Client: The target is a hemerythrin-like domain-containing protein from Streptosporangiaceae.

Its sequence is: MTTPDLTGIRIIHRAMRGDLHRLVALTEAIGAGSVDVSPARAAALAKFVAAIRHTIHMHHTREDTIVWPLLERSAGAAVDLTDLSDDHSVLDPLLEEMAATGRAFAADRTAVAPLAAAIRKLSELLDEHIEEEERRIFPVIQKYVTAADWEKAENEIRKGGDFKFDLGWVTQYATPAEMAHLRANAGPVITLMIAMIRPGHRRRDKLIFGTTA

The starting antibody Fv, numbered sequentially along each chain, is: VH: EVQLQESGPSLVKPSQTLSLTCSVTGDSNDKEVRSWIRKFPGNKLEYMGYIIKKNFINYHPSLKSRISITRDTSKNQYYLQLNSVTTEDTATYYCARVADLYWGQGTSVTVSS VL: DIVLTQSPATLSVTPGDSVSLSCRASQSIRNNLHWYQQKSHESPRLLIKYASKLLSGIPSRFSGSGSGTDFTLSINSVETEDFGMYFCQQFYGLPLTFGGGTKLEIK

A model of the two together, with the target as the first chain:
């Protein structure tokens, strides 16, 4: 590849924003009394927000420890990432608040308002953070980082990731063109992996976001 | 480069309001985190609160009833108001980003009759 | 509030010594810990993010380790420019809190 391939990070960013948006809508609907919540659904919701907390925390950690240093080495004075790193220190306590209010909601299904508020605060701040991040760092990556160096960084990121959770997000949030791009680059193994994880991903999604009448 | 500079009175009487200004020079993103941190005699640091992005504000719970952090984006300025001060509020006050290499230089404030 | 307890309060060493500074959290904070240095009459500066990740431009003699509740900042072969205050800061929960600091001073 002659230029860095940003498909993966675009999909993951879209997934982070998209699932937080869906969680806001769900928890506010529960609070308004327009959606019922079983003990099983509340428990699944609590586990899901804890997994999202972990995944977003790791994403920001890897930006600060792998991606940002690569950009600084490659672009020098052309890039200043301190404000984006500073955002991560503010976002992490909000991630923990979402997880904690999620556990409280699973223990007491009347306690949805704190969870809904925590998710909404996090979702709004994360939307602005990701928009700023993509606007500022994607041109820098494409101008100053070689495709080989970018691939090396992505490989290091994948070593510590929850591959199954991330692949579930890819199947849900990748556009058809992005999915075709990923299949062309990764070959038939990714198609098999998607087939293996998709049923579990869909079952969890239905339990959390499906409706009960 | 972005620089942060605190300004305001160095002496405030008990029960008055402490008002400080953080002036930002150089290129600045009004979506950056801006926080107020104070250092007490004895070197204890306290994170007083912050404002980020459009209007997301967080305050230390012990200060919530008497603190206000605001901004004027047209002037690139951020403000701290601390009401009803006591001698316990004597400290060096910094404006900073949360985890930035660059804090302001700090301004020493004494609360005394 | 999450309390960070730093020890020792003061550490007196000779340049060339290797030292370890401790920060203990009152609850698990995972890896959500930063280390700062504050030299006399200067503003604090960030040394280490996420307990162990050394910032660009910070000398390699600095390192950080730990997770959960127990964290260590290590300085291998202290130089005269390293003397000053060292603070840990957690960003796991609100309010954001600092440790009480360790003063590194010349023996």
């Amino acid at each position: 590849m002659t230029t860095p391939d940003l498909t993966g990070i675009r999909i993951i960013h879209r997934a982070m924003r998209g699932d937080l948006h869906r969680l806001v809508a769900l928890t506010e609907a529960i609070g308004a009394g327009s959606v019922d919540v079983s003990p099983a659904r509340a428990a699944a919701l609590a586990k899901f927000v804890a997994a999202i907390r972990h995944t977003i925390h790791m994403h920001h950690t890897r930006e600060d420890t792998i991606v940002w240093p690569l950009l600084e080495r490659s672009a020098g004075a052309a890039v200043d990432l301190t404000d984006l790193s500073d955002d991560h220190s503010v976002l992490d306590p909000l991630l923990e608040e979402m997880a904690a209010t999620g556990r409280a909601f699973a223990a007491d299904r009347t306690a949805v308002a704190p969870l809904a508020a925590a998710i909404r605060k996090l979702s709004e701040l994360l939307d602005e953070h990701i928009e700023e991040e993509e606007r500022r760092i994607f041109p820098v990556i494409q101008k100053y980082v070689t495709a080989a160096d970018w691939e090396k960084a992505e490989n290091e990121i994948r070593k510590g990731g929850d591959f199954k959770f991330d692949l579930g997000w890819v199947t849900q949030y990748a556009t058809p063109a992005e999915m075709a791009h990923l299949r062309a680059n990764a070959g038939p193994v990714i198609t098999l992996m998607i087939a293996m994880i998709r049923p579990g991903h869909r079952r969890r999604d239905k339990l959390i976001f499906g409706t009960t009448a | 480069e972005v620089q942060l500079q605190e300004s305001g009175p160095s002496l405030v009487k008990p029960s008055q309001t402490l008002s400080l200004t953080c002036s930002v020079t150089g290129d600045s993103n009004d979506k950056e985190v801006r926080s107020w941190i104070r250092k007490f005699p004895g070197n204890k640091l306290e994170y007083m609160g912050y404002i980020i992005k459009k209007n997301f504000i967080n305050y230390h719970p012990s200060l919530k009833s008497r603190i206000s952090i605001t901004r004027d984006t047209s002037k690139n300025q951020y403000y701290l108001q601390l009401n009803s001060v006591t001698t316990e509020d004597t400290a060096t006050y910094y404006c900073a980003r949360v985890a930035d290499l660059y804090w302001g230089q700090g301004t020493s404030v004494t609360v005394s009759s | 509030d999450i309390v960070l307890t730093q020890s020792p309060a003061t550490l007196s060493v000779t340049p060339g010594d290797s030292v370890s500074l401790s920060c203990r959290a009152s609850q698990s904070i995972r890896n959500n810990l930063h280390w700062y240095q504050q030299k006399s009459h200067e503003s604090p500066r960030l040394l280490i993010k996420y307990a162990s990740k050394l910032l660009s431009g910070i000398p390699s003699r600095f390192s950080g380790s730990g997770s959960g509740t127990d964290f260590t900042l290590s300085i291998n072969s202290v130089e005269t420019e390293d003397f000053g205050m060292y603070f840990c800061q957690q960003f796991y929960g609100l309010p954001l809190t600092f440790g009480g600091g360790t003063k590194l001073e010349i023996k």

Consultant: Every structure and outcome here comes from computation, and none rests on a measured affinity.

Client: The first mutant is Y to N at position L:92, in CDR-L3. L: and H: mark the binder's light and heavy chains, and unprefixed residues are the target's. The tyrosine lies against E96 and hydrogen-bonds to it. Tell me if this edit compromises predicted binding.

Consultant: It doesn't; it strengthens it in the prediction. The asparagine only grazes D92, P93 and E96, but L:R30 now forms a salt bridge with E96, and H:K31 with E128. Removing the ring may free E96 for a charged partner. This mutant becomes the template, the best design so far, on which further edits are made.

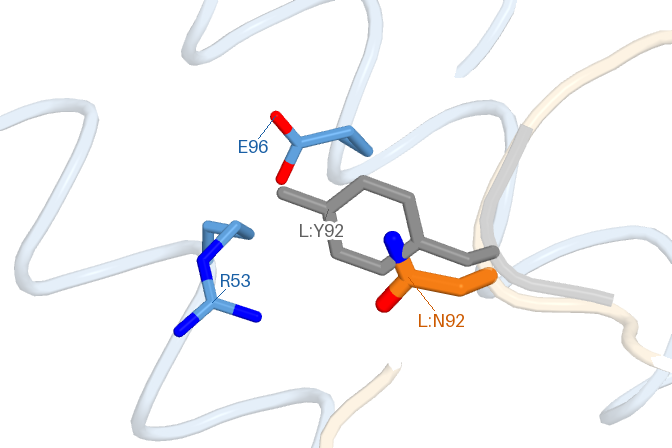
Y to N at position L:92 near the target's R53 and E96, with the old side chain gray, the new one orange and target residues blue. Throughout, dashed lines are the polar contacts of just the one model drawn; the text counts only contacts that most of the models share.

Client: In the same loop, L:L96 lightly brushes S89 and P93. What's the predicted effect of L to I at position L:96?

Consultant: Negative. The isoleucine keeps no steady contact with the target. It branches closer to the backbone and may fit the loop less well, though such faint contacts explain little.

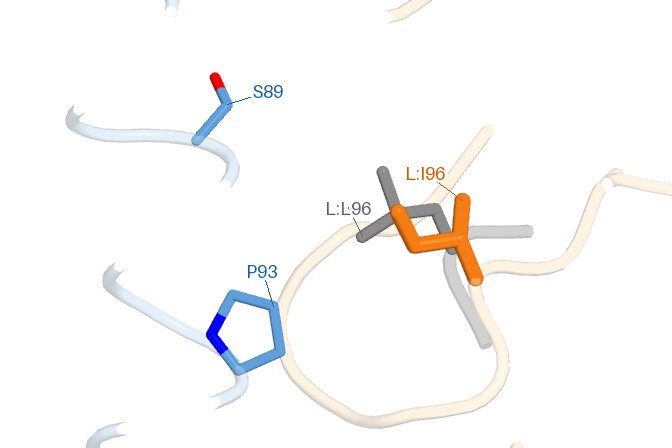
L to I at position L:96, with the target's S89 and P93.

Client: L:F91, also in CDR-L3, rests against S89 and D92. Tell me whether F to L at position L:91 leaves modelled binding better or worse than the template's.

Consultant: Worse. Leucine still meets S89 but loses D92. The hydrogen bond from L:H34 to S89 also goes, as does the contact between H:V33 and V90. The broad ring probably helps seat neighboring residues against this helix.

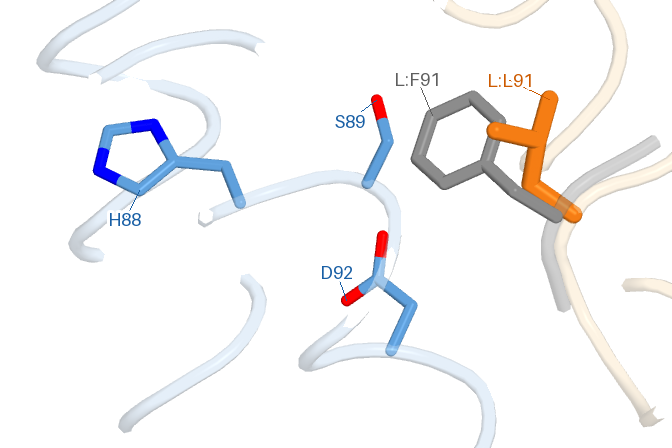
F to L at position L:91, with the target's H88, S89 and D92.

Client: Take that same ring over S89 and D92. Explain whether the mutant with F to G at position L:91 gains or loses predicted affinity.

Consultant: It loses predicted affinity. Glycine hardly reaches S89, D92 or P93, and the hydrogen bonds from L:H34 to S89 and from L:N32 to H57 disappear. Both smaller replacements cost the L:H34 bond, which suggests that the ring supports the polar contacts around it.

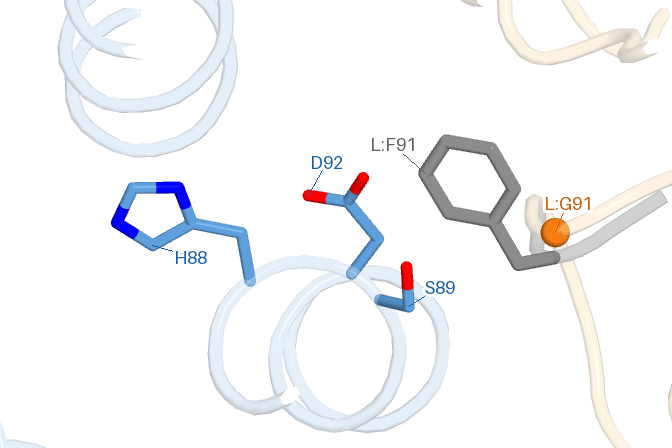
F to G at position L:91, with the target's H88, S89 and D92.

Client: In CDR-L2, L:Y50 sits against T61 and D64 and hydrogen-bonds to D64. Tell me if Y to H at position L:50 compromises binding.

Consultant: Yes, predicted binding is severely compromised. Histidine makes only a glancing contact with D64. Although aromatic and able to hydrogen-bond, it is probably too short to reproduce tyrosine's fit.

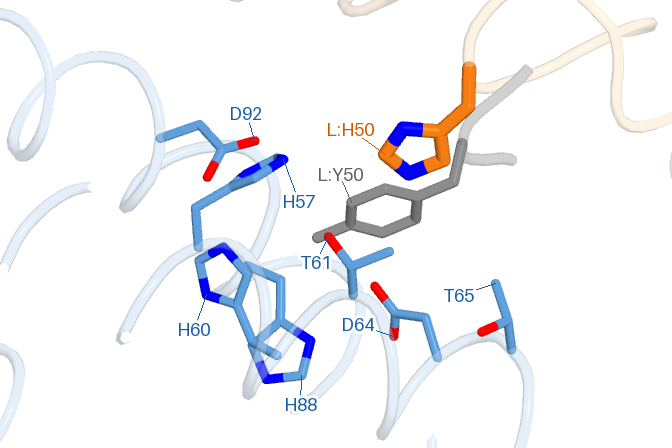
Y to H at position L:50, with target residues including T61 and D64.

Client: L:N32, in CDR-L1, hydrogen-bonds to H57 in the template. What does N to Y at position L:32 do to predicted binding?

Consultant: Negative, and strongly so. The complex has no reliable predicted arrangement, so I can't describe the tyrosine's contacts. A large ring may simply not fit where a small amide does.

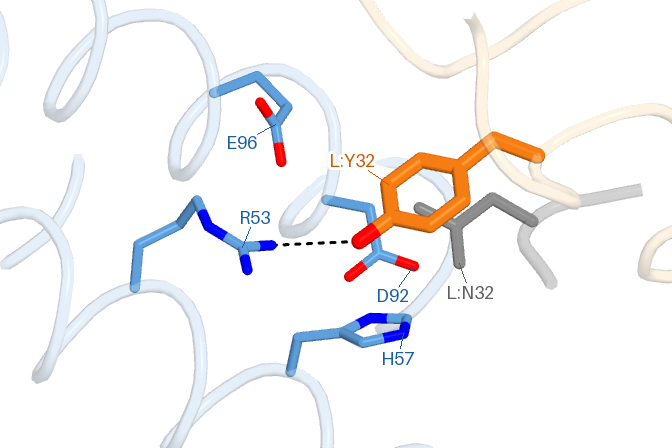
N to Y at position L:32, with the target's R53, H57, D92 and E96.

Client: Back at L:Y50, with its ring against T61 and D64 and its bond to D64, does Y to T at position L:50 leave modelled binding better or worse?

Consultant: Worse. Threonine only skims T61 and D64, and a new hydrogen bond from L:K53 to the D64 backbone doesn't make up the difference. A hydroxyl on so short a side chain seems a poor substitute for one at the end of a ring.

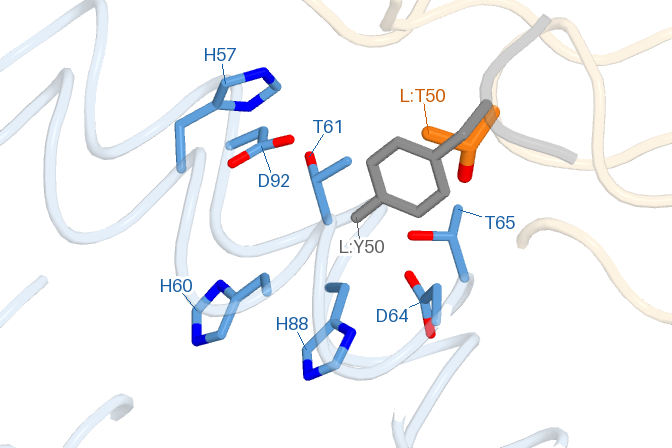
T in place of Y at position L:50, with target residues including T61 and D64.

Client: L:N31, in CDR-L1, also hydrogen-bonds to H57. Does the mutant with N to Y at position L:31 gain or lose predicted affinity against the template?

Consultant: It loses a great deal of predicted affinity. The bond to H57 is gone, and the tyrosine finds no lasting contact to replace it. As at L:32, the surface around H57 appears to suit a compact polar side chain.

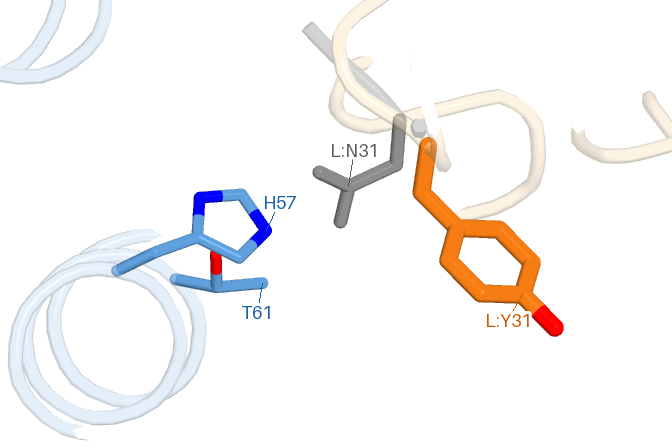
N to Y at position L:31, with the target's H57 and T61.

Client: H:N29, in CDR-H1, just brushes D83. Tell me if N to V at position H:29 compromises binding.

Consultant: Yes, in the prediction it does. Valine has no steady target contact, H:E32 comes close to the like-charged D86, and H:K31 loses its salt bridge with E128. The edit may shift the loop unfavorably beside this acidic patch, but that is an indirect inference.

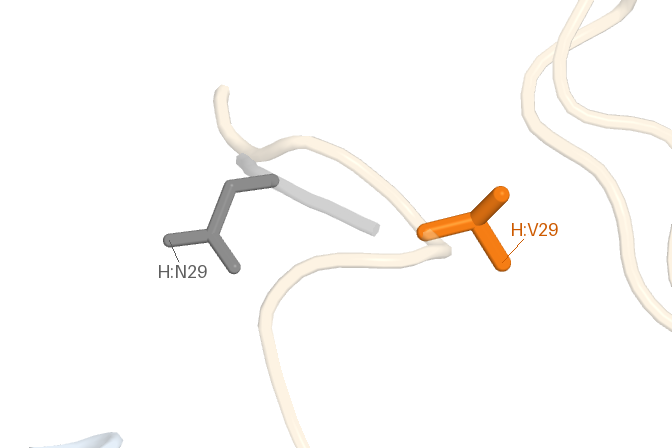
N to V at position H:29, with the old binder laid onto the new pose and no target residue near enough to draw.

Client: H:D100, in CDR-H3, makes slight contact with T82 and D86. What's the predicted effect of D to F at position H:100?

Consultant: Neutral. Phenylalanine settles against S85 and D86 and removes a negative charge near D86, while the bridge from H:K31 to E128 is lost. These changes may offset each other. The template keeps its aspartate.

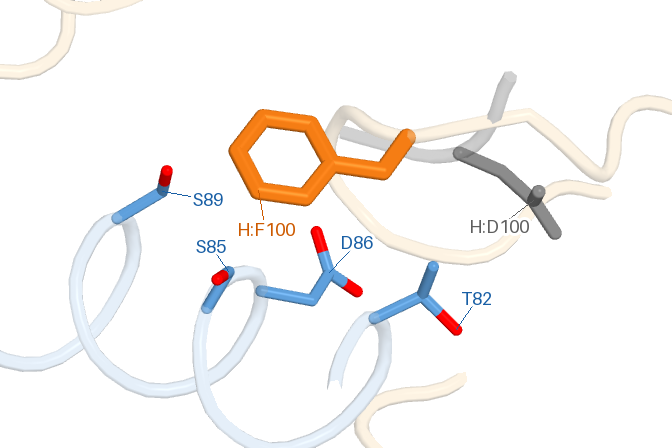
D to F at position H:100, with the target's T82, S85, D86 and S89.

Client: Consider L:Y50 again, touching T61 and bonded to D64. Tell me whether Y to F at position L:50 leaves modelled binding better or worse than the template's.

Consultant: Worse. The ring still lies against D64, but the hydrogen bond and the T61 contact are gone, and H:A99 loses its backbone bond to D86. Taken with histidine and threonine, this suggests that the position needs both the ring's reach and the hydroxyl at its tip.

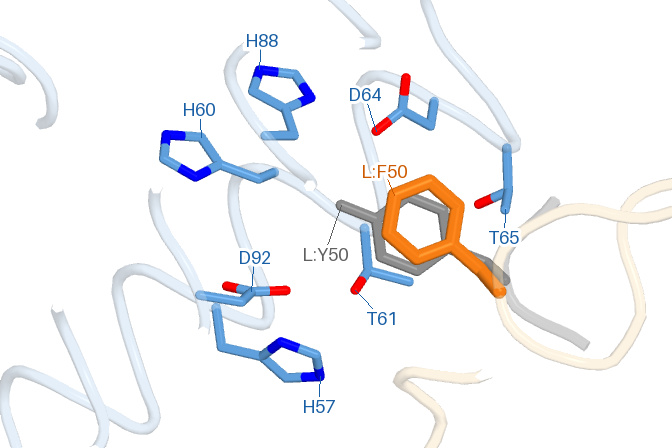
Y to F at position L:50, with target residues including T61 and D64.

Client: H:I52, in CDR-H2, only loosely touches D87, V90 and L125. Explain whether the mutant with I to F at position H:52 gains or loses predicted affinity.

Consultant: It gains predicted affinity. Phenylalanine fits snugly against D87, V90, L91 and L125, probably covering a largely hydrophobic patch that isoleucine leaves underfilled. The gain comes even though L:Y50 loses its bond to D64, so that particular pairing doesn't seem indispensable. This mutant is the new template.

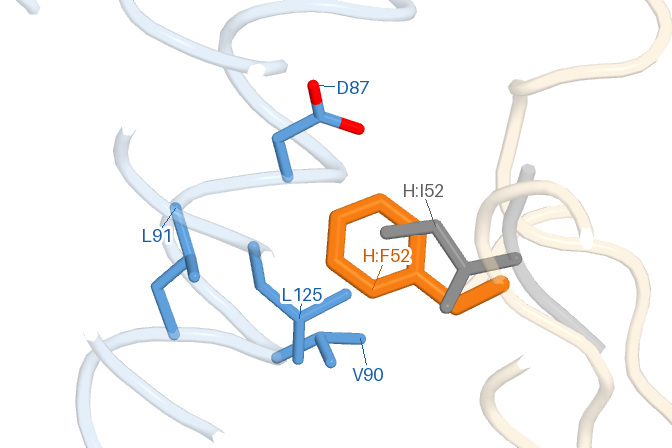
I to F at position H:52, with the target's D87, V90, L91 and L125.

Client: L:K53, in CDR-L2, lies against T65 and P69. Tell me if K to S at position L:53 compromises binding.

Consultant: It doesn't; predicted binding is stronger. Serine keeps the T65 contact and gives up P69, while L:N32 gains a hydrogen bond to D92. The lysine has no salt bridge in the template, so trimming it may cost little and let the light chain settle better. The edit joins the template.

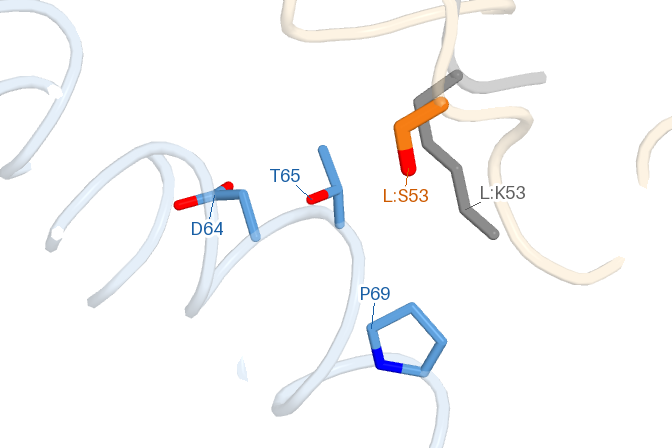
K to S at position L:53, with the target's D64, T65 and P69.

Client: H:F56, in CDR-H2, rests on L94, K121 and L125. What's the predicted effect of F to M at position H:56?

Consultant: Neutral. Methionine keeps L94 and L125 but loses K121, while H:K54 gains contact with L125 and a salt bridge with E128. A flexible hydrophobic chain seems to serve about as well as the ring. The template keeps its phenylalanine.

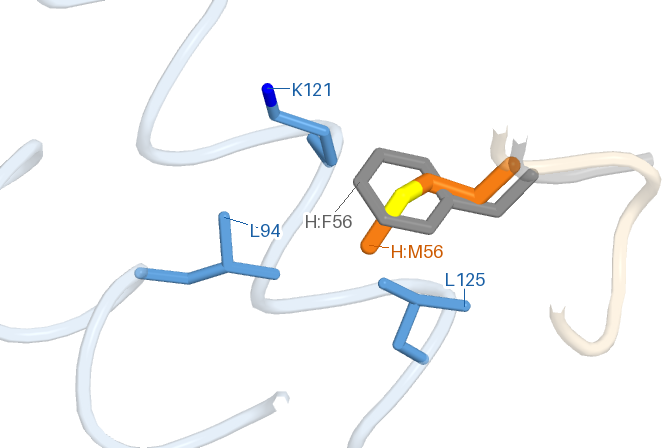
F to M at position H:56, with the target's L94, K121 and L125.

Client: Which design is best overall?

Consultant: The one carrying Y to N at position L:92, I to F at position H:52 and K to S at position L:53. It is predicted to bind far better than the starting design, and its interface is modelled with confidence.

Its sequence is: VH: EVQLQESGPSLVKPSQTLSLTCSVTGDSNDKEVRSWIRKFPGNKLEYMGYIFKKNFINYHPSLKSRISITRDTSKNQYYLQLNSVTTEDTATYYCARVADLYWGQGTSVTVSS VL: DIVLTQSPATLSVTPGDSVSLSCRASQSIRNNLHWYQQKSHESPRLLIKYASSLLSGIPSRFSGSGSGTDFTLSINSVETEDFGMYFCQQFNGLPLTFGGGTKLEIK

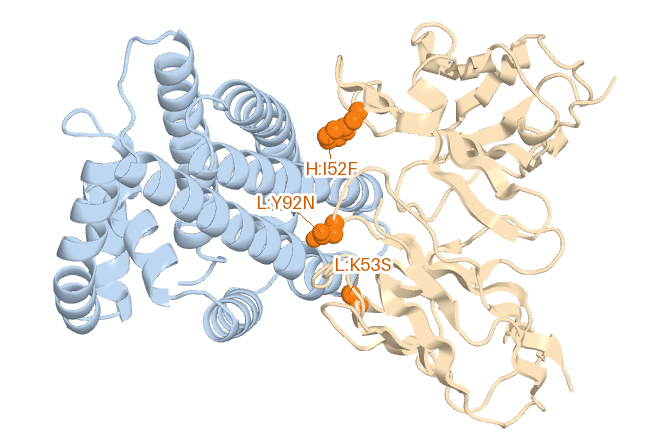
The whole final complex, with the target pale blue, the binder pale orange and the side chains that differ from the start as orange spheres.

Client: So what does this target want from a binder?

Consultant: The predictions favor hydrophobic cover from the heavy chain over V90, L91, L94 and L125, with phenylalanine at H:52 and phenylalanine or methionine at H:56. Nearby, H:K53 pairs with D87 and the CDR-H3 backbone bonds to D86, though no edit tests those contacts directly.

On the light chain, they favor phenylalanine at L:91 against S89 and D92, and tyrosine at L:50. In the final model that tyrosine lies along H60, T61 and D64 and hydrogen-bonds to D92. Small polar residues suit the surroundings: asparagines at L:31 and L:32 bond to H57, asparagine at L:92 now bonds to R53 while L:R30 pairs with E96, and serine at L:53 meets T65.

They argue most strongly against tyrosine at L:31 or L:32 and histidine at L:50. They also disfavor shrinking L:91, threonine or phenylalanine at L:50, and swapping L:L96 for isoleucine or H:N29 for valine, even though those two residues scarcely touch the target.